Designing a nanobody against RimM

The target is the ribosome maturation factor RimM from Peptoniphilaceae, possibly just one domain of it: MKKLSDFSIIGKIINTRGIKGELKVQPVNEDLARFYELESVFVGENLEEFEILKISDNNKFIFMSFRDYENINDVLHLKGENIYVHDTRRVELKENQFFVDDIIGSKVVNTENIVLGIIIDIIENPANDVYVLEDEKRVRSFIPAVKAFIKKVDTENKVIVIDPIEGMIN

The starting nanobody, numbered sequentially along its chain rather than by an antibody scheme, is: QVQLQESGGGLVQPGGSLRLSCAASGSISSIKIAGWYRQAPGKQREPVAISLPGGSTVYAEPVKGRFTISRDNAQNKVYLQMNSLKPEDTAVYYCWLLFRGEDKVSWGQGTQVTVSS

The two are predicted to dock like this:
Amino acid sequence: MKKLSDFSIIGKIINTRGIKGELKVQPVNEDLARFYELESVFVGENLEEFEILKISDNNKFIFMSFRDYENINDVLHLKGENIYVHDTRRVELKENQFFVDDIIGSKVVNTENIVLGIIIDIIENPANDVYVLEDEKRVRSFIPAVKAFIKKVDTENKVIVIDPIEGMIN
Amino acid sequence: QVQLQESGGGLVQPGGSLRLSCAASGSISSIKIAGWYRQAPGKQREPVAISLPGGSTVYAEPVKGRFTISRDNAQNKVYLQMNSLKPEDTAVYYCWLLFRGEDKVSWGQGTQVTVSS
Repeated sequence: MKKLSDFSIIGKIINTRGIKGELKVQPVNEDLARFYELESVFVGENLEEFEILKISDNNKFIFMSFRDYENINDVLHLKGENIYVHDTRRVELKENQFFVDDIIGSKVVNTENIVLGIIIDIIENPANDVYVLEDEKRVRSFIPAVKAFIKKVDTENKVIVIDPIEGMIN
Repeated sequence: QVQLQESGGGLVQPGGSLRLSCAASGSISSIKIAGWYRQAPGKQREPVAISLPGGSTVYAEPVKGRFTISRDNAQNKVYLQMNSLKPEDTAVYYCWLLFRGEDKVSWGQGTQVTVSS
């Protein structure tokens, strides 16, 4: 069900680097930060999805490798292909503001259902938001809104389950 | 297995500066999110700074304007530049890293920062 017209080109794979599946990418513009904000990309007109495992840059080109494609022989066929991102993801990030009221005021618990505090603010960011958690002693913690930390968001009941915040709180 | 090593701590006079480094070894992926927290004796751990994908940063109020988090994505290193240090900045500073494709953070052993006359 993927249509090419729903995707935008952000770069082109112009070469490989080394023997571990690393690819040299020519970006379409000078905004290299964009690539670091992505979990995955789509490659070629078939829009095959790849998870970005390693990423770096030299201020001109992006160098990246994909999970499970860690040998040059696994990626040679990608040379010359365009890299795409889905347009819907960009729109959803820009429209997340009206969901802020669903998150602020939410009770935060850990995976053992122990209450940790309340979300008092959201610091919005293109890649992922940061929830500001305040405990009963008014101590604030910053929780990036990623799957590593946020396990469940129940906007109906205003409850957020987090893990593994234990090393950062208490 | 990923191992983190903090360095750059030490004894410094009030008003001084230190630069902490956090180097990762054994990682098969790049850093996604990085941060620093600190713990003074007898106190709870508290956040210091977070570096997000794409270069955005977040700072705790007590350090805002004095500390700067940065990273070197190619070398899997994270830094904390600490300026205008105060006695209340005395703590063990820990880095934590979330690598791409990982569900759990890695954290280090800590480095002691002491700000004293």

Every structure and outcome here is a computed prediction, with no experimental check.

We begin with Ser29Gln/Gly54Thr, and predicted binding is much weaker. In the binder's CDR1, glutamine rests on target Leu53 just as serine does. In CDR2, Gly54 only grazes target Ala33, Tyr36 and Glu37, while threonine presses against Ala33 and Glu37. That spot may have little room for a side chain, though either swap could be responsible. We keep the starting design.

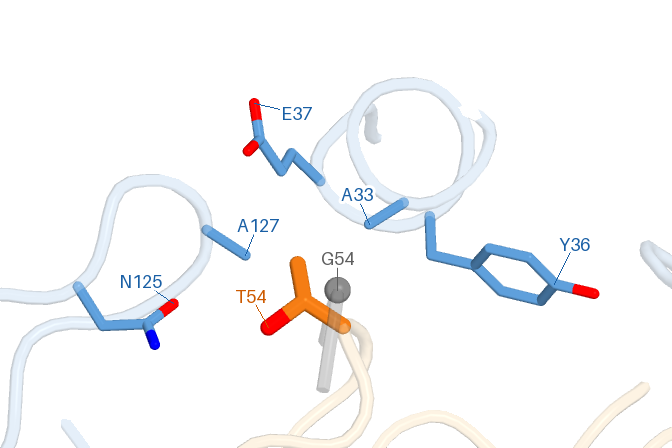
Gly54Thr near target Ala33, Tyr36 and Glu37, with the old side chain gray, the new one orange and target residues blue. These views use one predicted model apiece and draw its polar contacts as dashes; the description keeps to bonds found in a majority of the models.

With Val58Met/Tyr59Ile, both in CDR2, the modelled interaction gets weaker. Methionine keeps valine's contacts with target Ile123 and Phe142 and reaches Val130, while binder position 59 stays peripheral. But binder Pro47 loses target Phe142, and binder Leu52 loses target Asn125, so the longer side chain may be unsettling its neighbors.

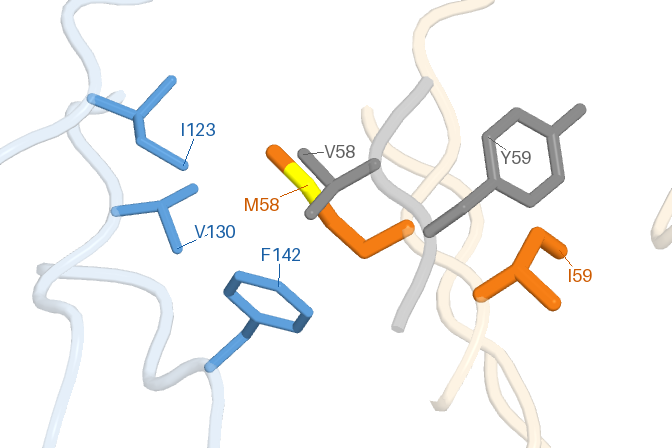
Val58Met/Tyr59Ile beside target Ile123, Val130 and Phe142.

Gly54Glu/Leu98Arg is computed to be highly unfavorable. The model cannot place this binder reliably, so we have no new contacts to read. Glutamate could be crowded and repelled near target Glu37, and arginine puts a charge where CDR3's Leu98 lies against target Ala148.

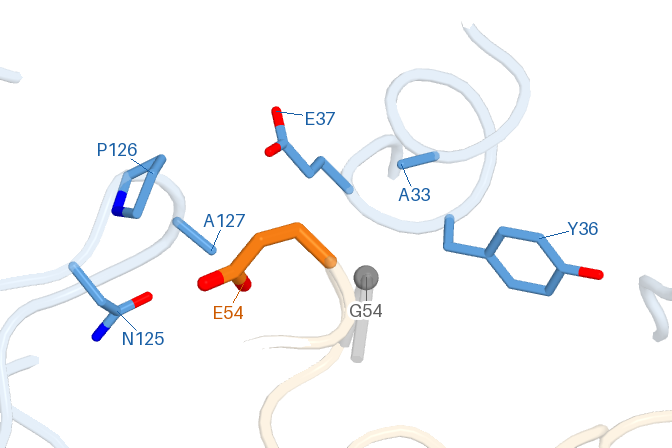
Gly54Glu with target Ala33, Tyr36 and Glu37.

Predicted binding is also far weaker for Ser30Tyr/Leu98Met, again with no trustworthy pose. In the starting design, binder Ser30 sits close against the target strand from Leu53 to Ile55, hydrogen bonding to its backbone. A bulky ring may not fit there, but we cannot separate that from the change at binder position 98.

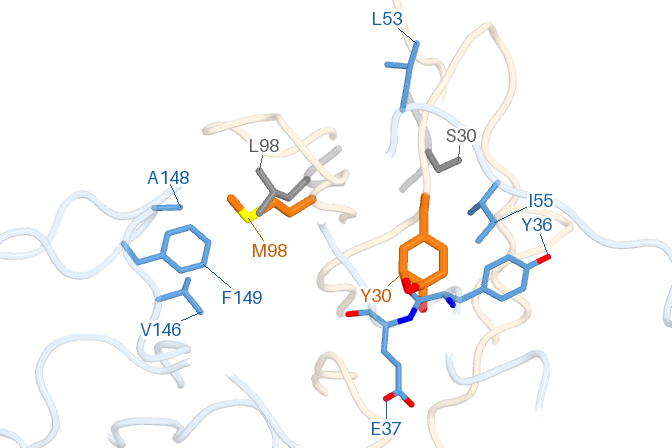
Ser30Tyr/Leu98Met with target Leu53, Ile55, Ala148 and Phe149.

Next comes Ser56Thr/Asp103Asn, and the modelled interaction weakens. Threonine preserves CDR2's hydrogen bond to target Asn125, and CDR3 position 103 only brushes the target either way. Binder Gly101 loses a hydrogen bond to target Arg67, while binder Arg45 gains a salt bridge to target Glu166. These contacts offer no clear explanation.

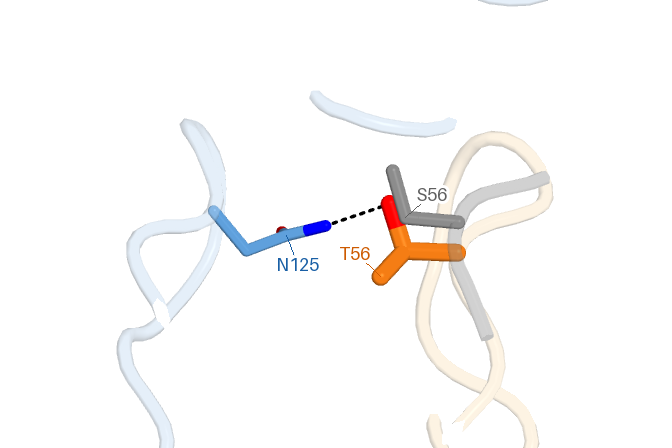
Ser56Thr beside target Asn125.

Arg100Leu/Asp103Tyr, both in CDR3, is computed to be unfavorable. Arginine hydrogen bonds to the backbone of target Tyr36 and Leu38 and lies along target Ile52, Leu53 and Ile55. Leucine retains only Ile52, adding a backbone hydrogen bond to target Arg67, and the new tyrosine finds no lasting partner. Contacts seem to be given up with little in return, and the starting design is still the best design so far.

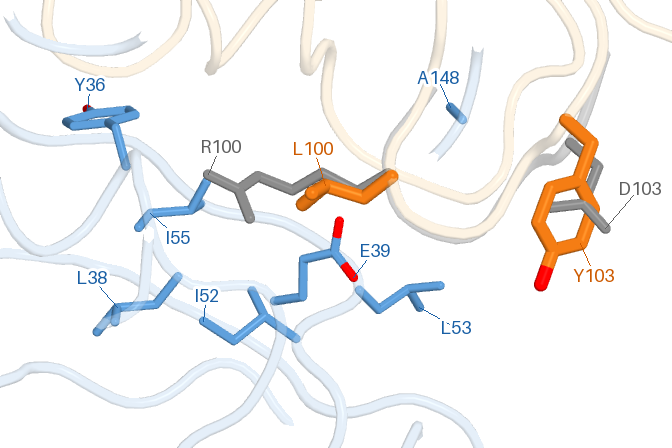
Arg100Leu/Asp103Tyr with target Tyr36, Leu38, Ile52, Leu53 and Ile55.

Now we try Leu52Phe/Arg100Pro, and predicted binding is stronger. In CDR2, leucine touches target Asn125 and Val130, whereas the broader phenylalanine ring also covers Ala127, Asn128 and Pro144. Proline makes no persistent contact, though it may stiffen CDR3. The whole pose shifts: CDR1 lets go of target Leu53 and Lys54, and framework residues Gln44, Arg45 and Pro47 engage target Val139, Asn170 and Ser141. The ring is a tempting explanation, but the swaps arrive together. Both carry forward.

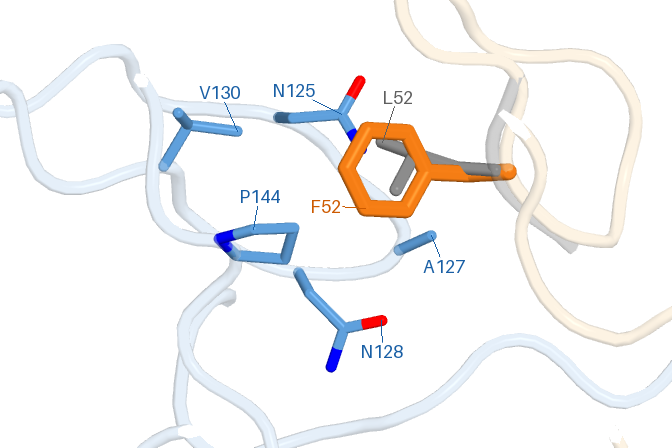
Leu52Phe with target Asn125, Ala127, Asn128, Val130 and Pro144, the old binder laid onto the new pose.

On that background, Lys32Arg/Leu97Tyr is computed to be favorable. CDR1's Lys32 has no stable partner in the shifted pose, while arginine lies against target Tyr36 and Val146 and forms a salt bridge with target Glu37. Its flat, charged tip suits an aromatic ring next to an acid. Neither residue at CDR3 position 97 holds on to the target, so arginine is the likelier contributor. This becomes the best design so far.

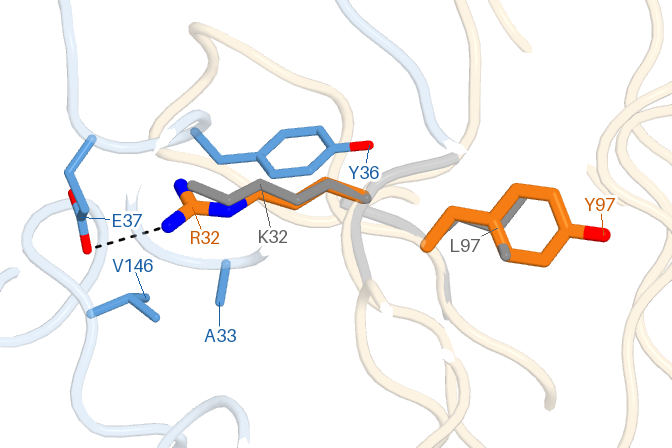
Lys32Arg/Leu97Tyr with target Tyr36, Glu37 and Val146, the old binder laid onto the new pose.

The modelled interaction gets stronger with Ser30Gly/Tyr97Leu, which restores the original leucine, still without steady target contact. Glycine gives up serine's hydrogen bond to target Ile55 and its contact with target Ser56. Next door, however, binder Ser29 now pairs backbone to backbone with target Ile55, and binder Trp96 regains target Phe149. Glycine may let CDR1 settle against the strand, although the restored leucine could also matter. We keep both, and this is now the best design so far.

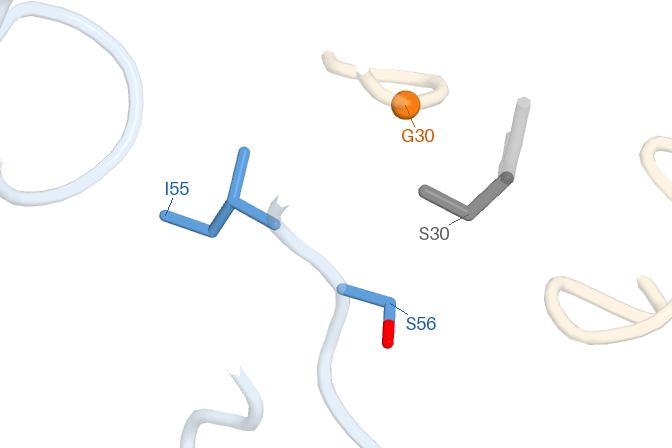
Ser30Gly beside target Ile55 and Ser56.

Pro53Val/Gly55Arg, both in CDR2, makes predicted binding much weaker. Valine keeps proline's contacts with target Ala33 and Tyr36 and adds Leu32. Arginine leans on target Asn59 but lacks glycine's backbone hydrogen bond to it. Proline and glycine often shape tight turns, so replacing both may distort this one.

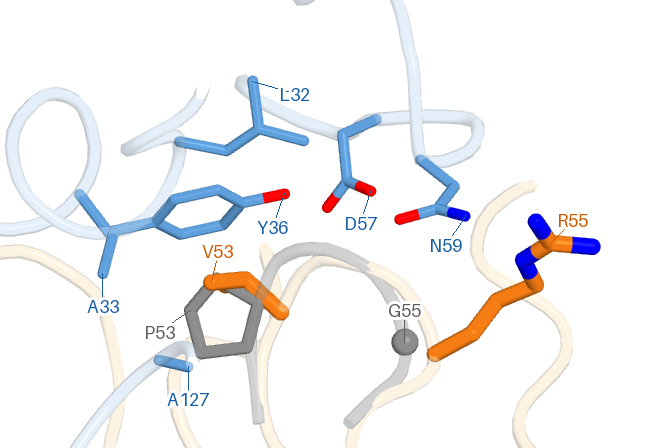
Pro53Val/Gly55Arg with target Leu32, Ala33, Tyr36 and Asn59.

Arg32Lys/Pro100Arg returns two starting residues, and it is computed to be unfavorable. Lysine makes the same contacts as arginine with target Tyr36 and Glu37. Binder Pro100, which by now rests on target Tyr36 and Ile55, gives way to an arginine that hydrogen bonds to the backbone of target Leu38 and Ile52. Binder Gly101 loses its backbone pairing with target Tyr36, and binder Trp96 loses target Phe149 and Ile165. This suggests that proline helps position CDR3.

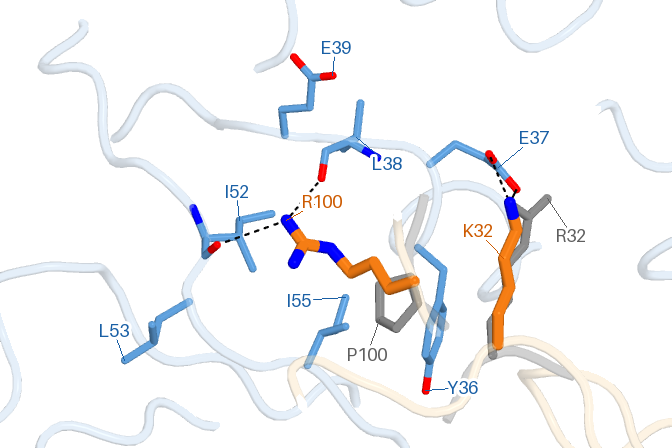
Arg32Lys/Pro100Arg with target Tyr36, Glu37, Leu38, Ile52 and Ile55.

With Gly55Asp/Lys104Tyr, predicted binding is essentially unchanged. Aspartate touches target Asn59 without the backbone hydrogen bond, so that bond appears dispensable. CDR3's Lys104 has a salt bridge to target Asp163 and a hydrogen bond to the backbone of target Ala148, but sits near the positive target Lys151. Tyrosine sheds both attractions and the repulsion while staying on target Phe149 and Ile165, perhaps an even trade. Neither swap is kept.

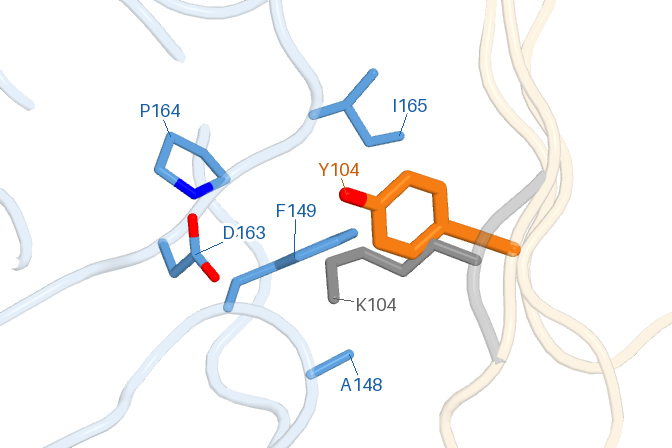
Lys104Tyr with target Ala148, Phe149, Asp163 and Ile165.

The modelled interaction gets far weaker with Ile31Leu/Gly55Val, and no reliable pose emerges. CDR1's Ile31 only skims target Tyr36 and Ile55 beforehand. Valine, branched close to the backbone, may suit the CDR2 turn less well than glycine or aspartate, but that is conjecture.

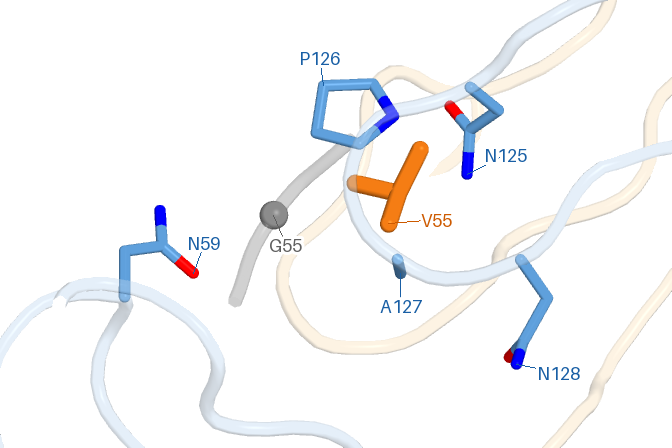
Gly55Val near target Asn59 and Asn125, the variant laid onto the earlier design's pose.

Ile50Leu/Thr57Glu, both in CDR2, is computed to be about neutral. Leucine keeps isoleucine's contact with target Phe142 and adds Val130, while binder position 57 stays at the fringe of target Asn125. This greasy patch seems to accept either aliphatic shape. The best design so far stands.

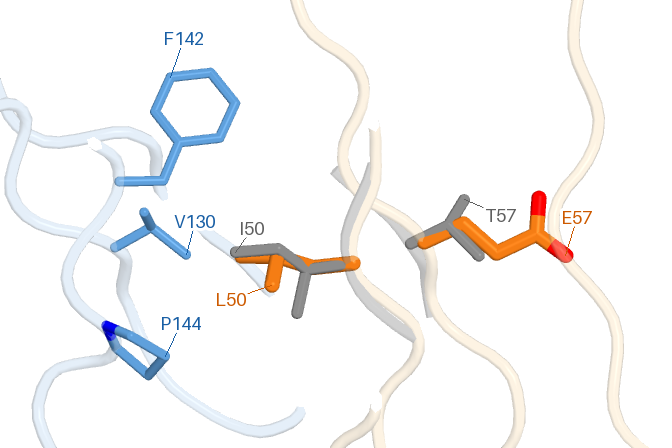
Ile50Leu/Thr57Glu with target Val130, Phe142 and Pro144.

For Pro100Tyr/Lys104Arg, predicted binding is much weaker. Tyrosine hardly reaches target Tyr36 and loses target Ile55, and arginine holds none of lysine's contacts. Binder Ser29 also loses its backbone pairing, and binder Arg32 comes off target Tyr36. Since position 104 has already tolerated a substitution, losing proline is the more plausible cause.

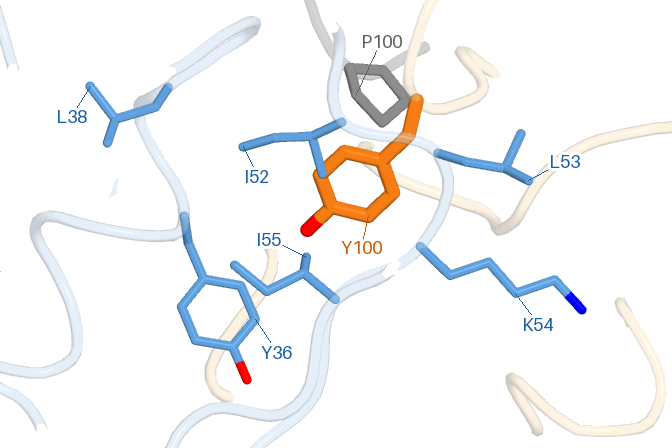
Pro100Tyr with target Tyr36 and Ile55.

Gly54Lys/Leu97Val is computed to be strongly unfavorable. Glycine's backbone hydrogen bond to target Asp57 disappears, and lysine merely grazes target Glu37 despite their opposite charges. Binder Arg32 loses target Tyr36 and Glu37, while binder position 97 remains out of steady contact. Threonine, glutamate and lysine at binder position 54 all accompany large losses, which points to a need for glycine's size or flexibility, though none is tested alone.

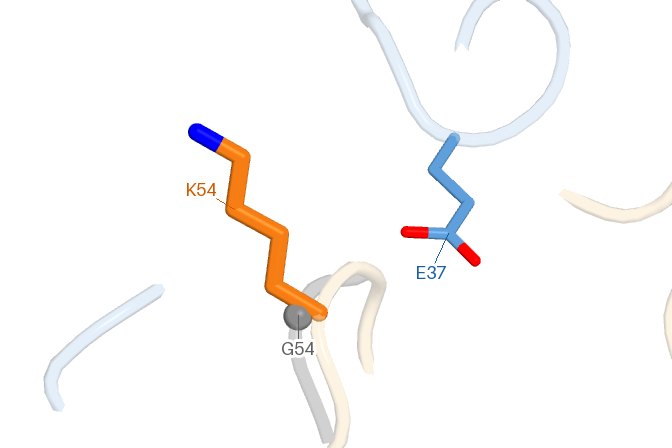
Gly54Lys near target Glu37, the old binder laid onto the new pose.

With Ser29Thr/Lys104Gly, the modelled interaction holds roughly steady. Threonine keeps the backbone pairing with target Ile55 and adds contact with target Lys54. Glycine gives up all of lysine's contacts, so unless threonine compensates, that busy-looking lysine contributes little overall. We keep neither swap.

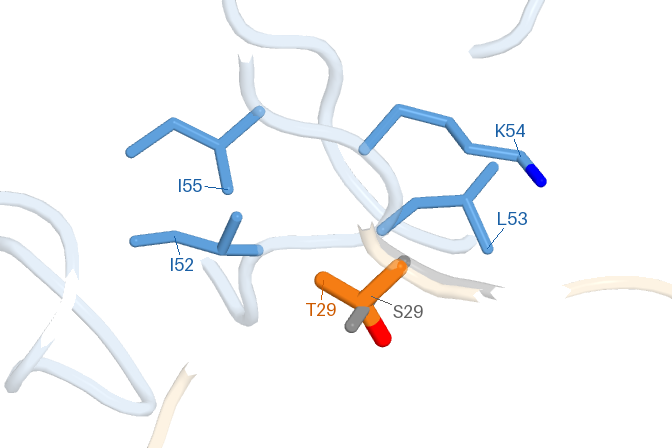
Ser29Thr beside target Lys54 and Ile55.

Ser29Ala/Trp96Val leaves predicted binding far weaker. Alanine preserves the backbone pairing with target Ile55. CDR3's tryptophan spans target Phe149, Ile165 and Met168, and valine holds none of them. Binder Pro100 and Gly101 also release target Tyr36. Losing the large hydrophobic anchor is the likely cause, though the swaps are not separated.

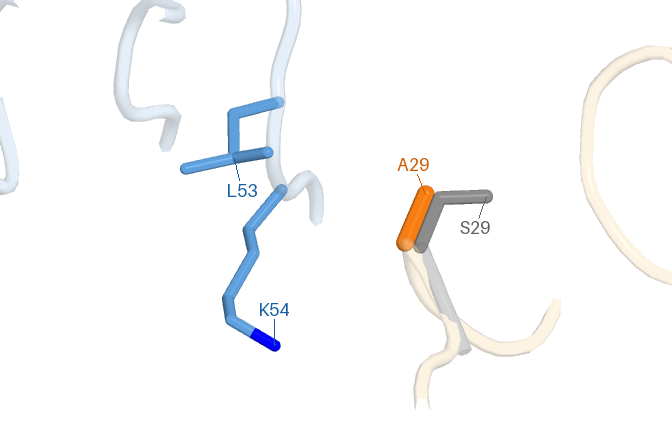
Ser29Ala near target Leu53 and Lys54.

The best design overall comes from the Ser30Gly/Tyr97Leu step. It differs from the start by Ser30Gly/Lys32Arg/Leu52Phe/Arg100Pro, with a confidently modelled interface and much stronger predicted binding.

Its sequence is: QVQLQESGGGLVQPGGSLRLSCAASGSISGIRIAGWYRQAPGKQREPVAISFPGGSTVYAEPVKGRFTISRDNAQNKVYLQMNSLKPEDTAVYYCWLLFPGEDKVSWGQGTQVTVSS

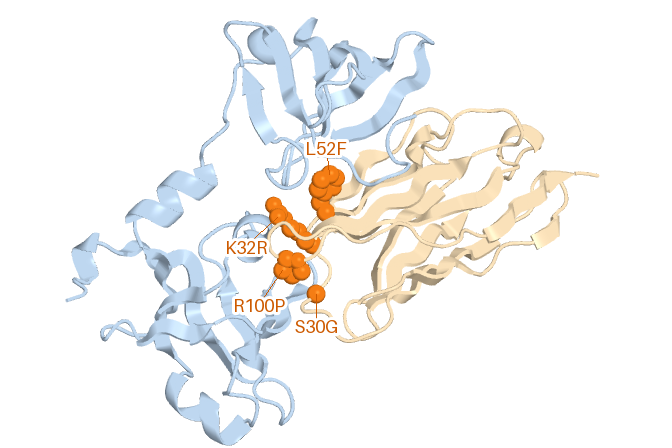
The final complex, target pale blue and binder pale orange, with side chains that differ from the start as orange spheres.

So what does RimM want? Bearing in mind that every step pairs two swaps, the predictions favor broad hydrophobic cover: binder Trp96 over target Phe149, Ile165 and Met168, binder Phe52 over target Val130 and the loop around Ala127, and aliphatic side chains at binder positions 50 and 58 against target Phe142. Around target Tyr36 and Glu37, they favor a positive residue at binder position 32, arginine in the best design, with proline at 100. Along target Ile55, they favor serine or threonine at binder position 29 and glycine at 30, allowing backbone pairing.

Binder position 104 appears more forgiving. The predictions argue against any side chain at binder position 54, valine or arginine at 55, a bulky ring at 30, shrinking Trp96, and replacing Pro53, Leu98 or Pro100. Against this target, preserving the shape of the binder's loops seems to count for more than adding one more contact.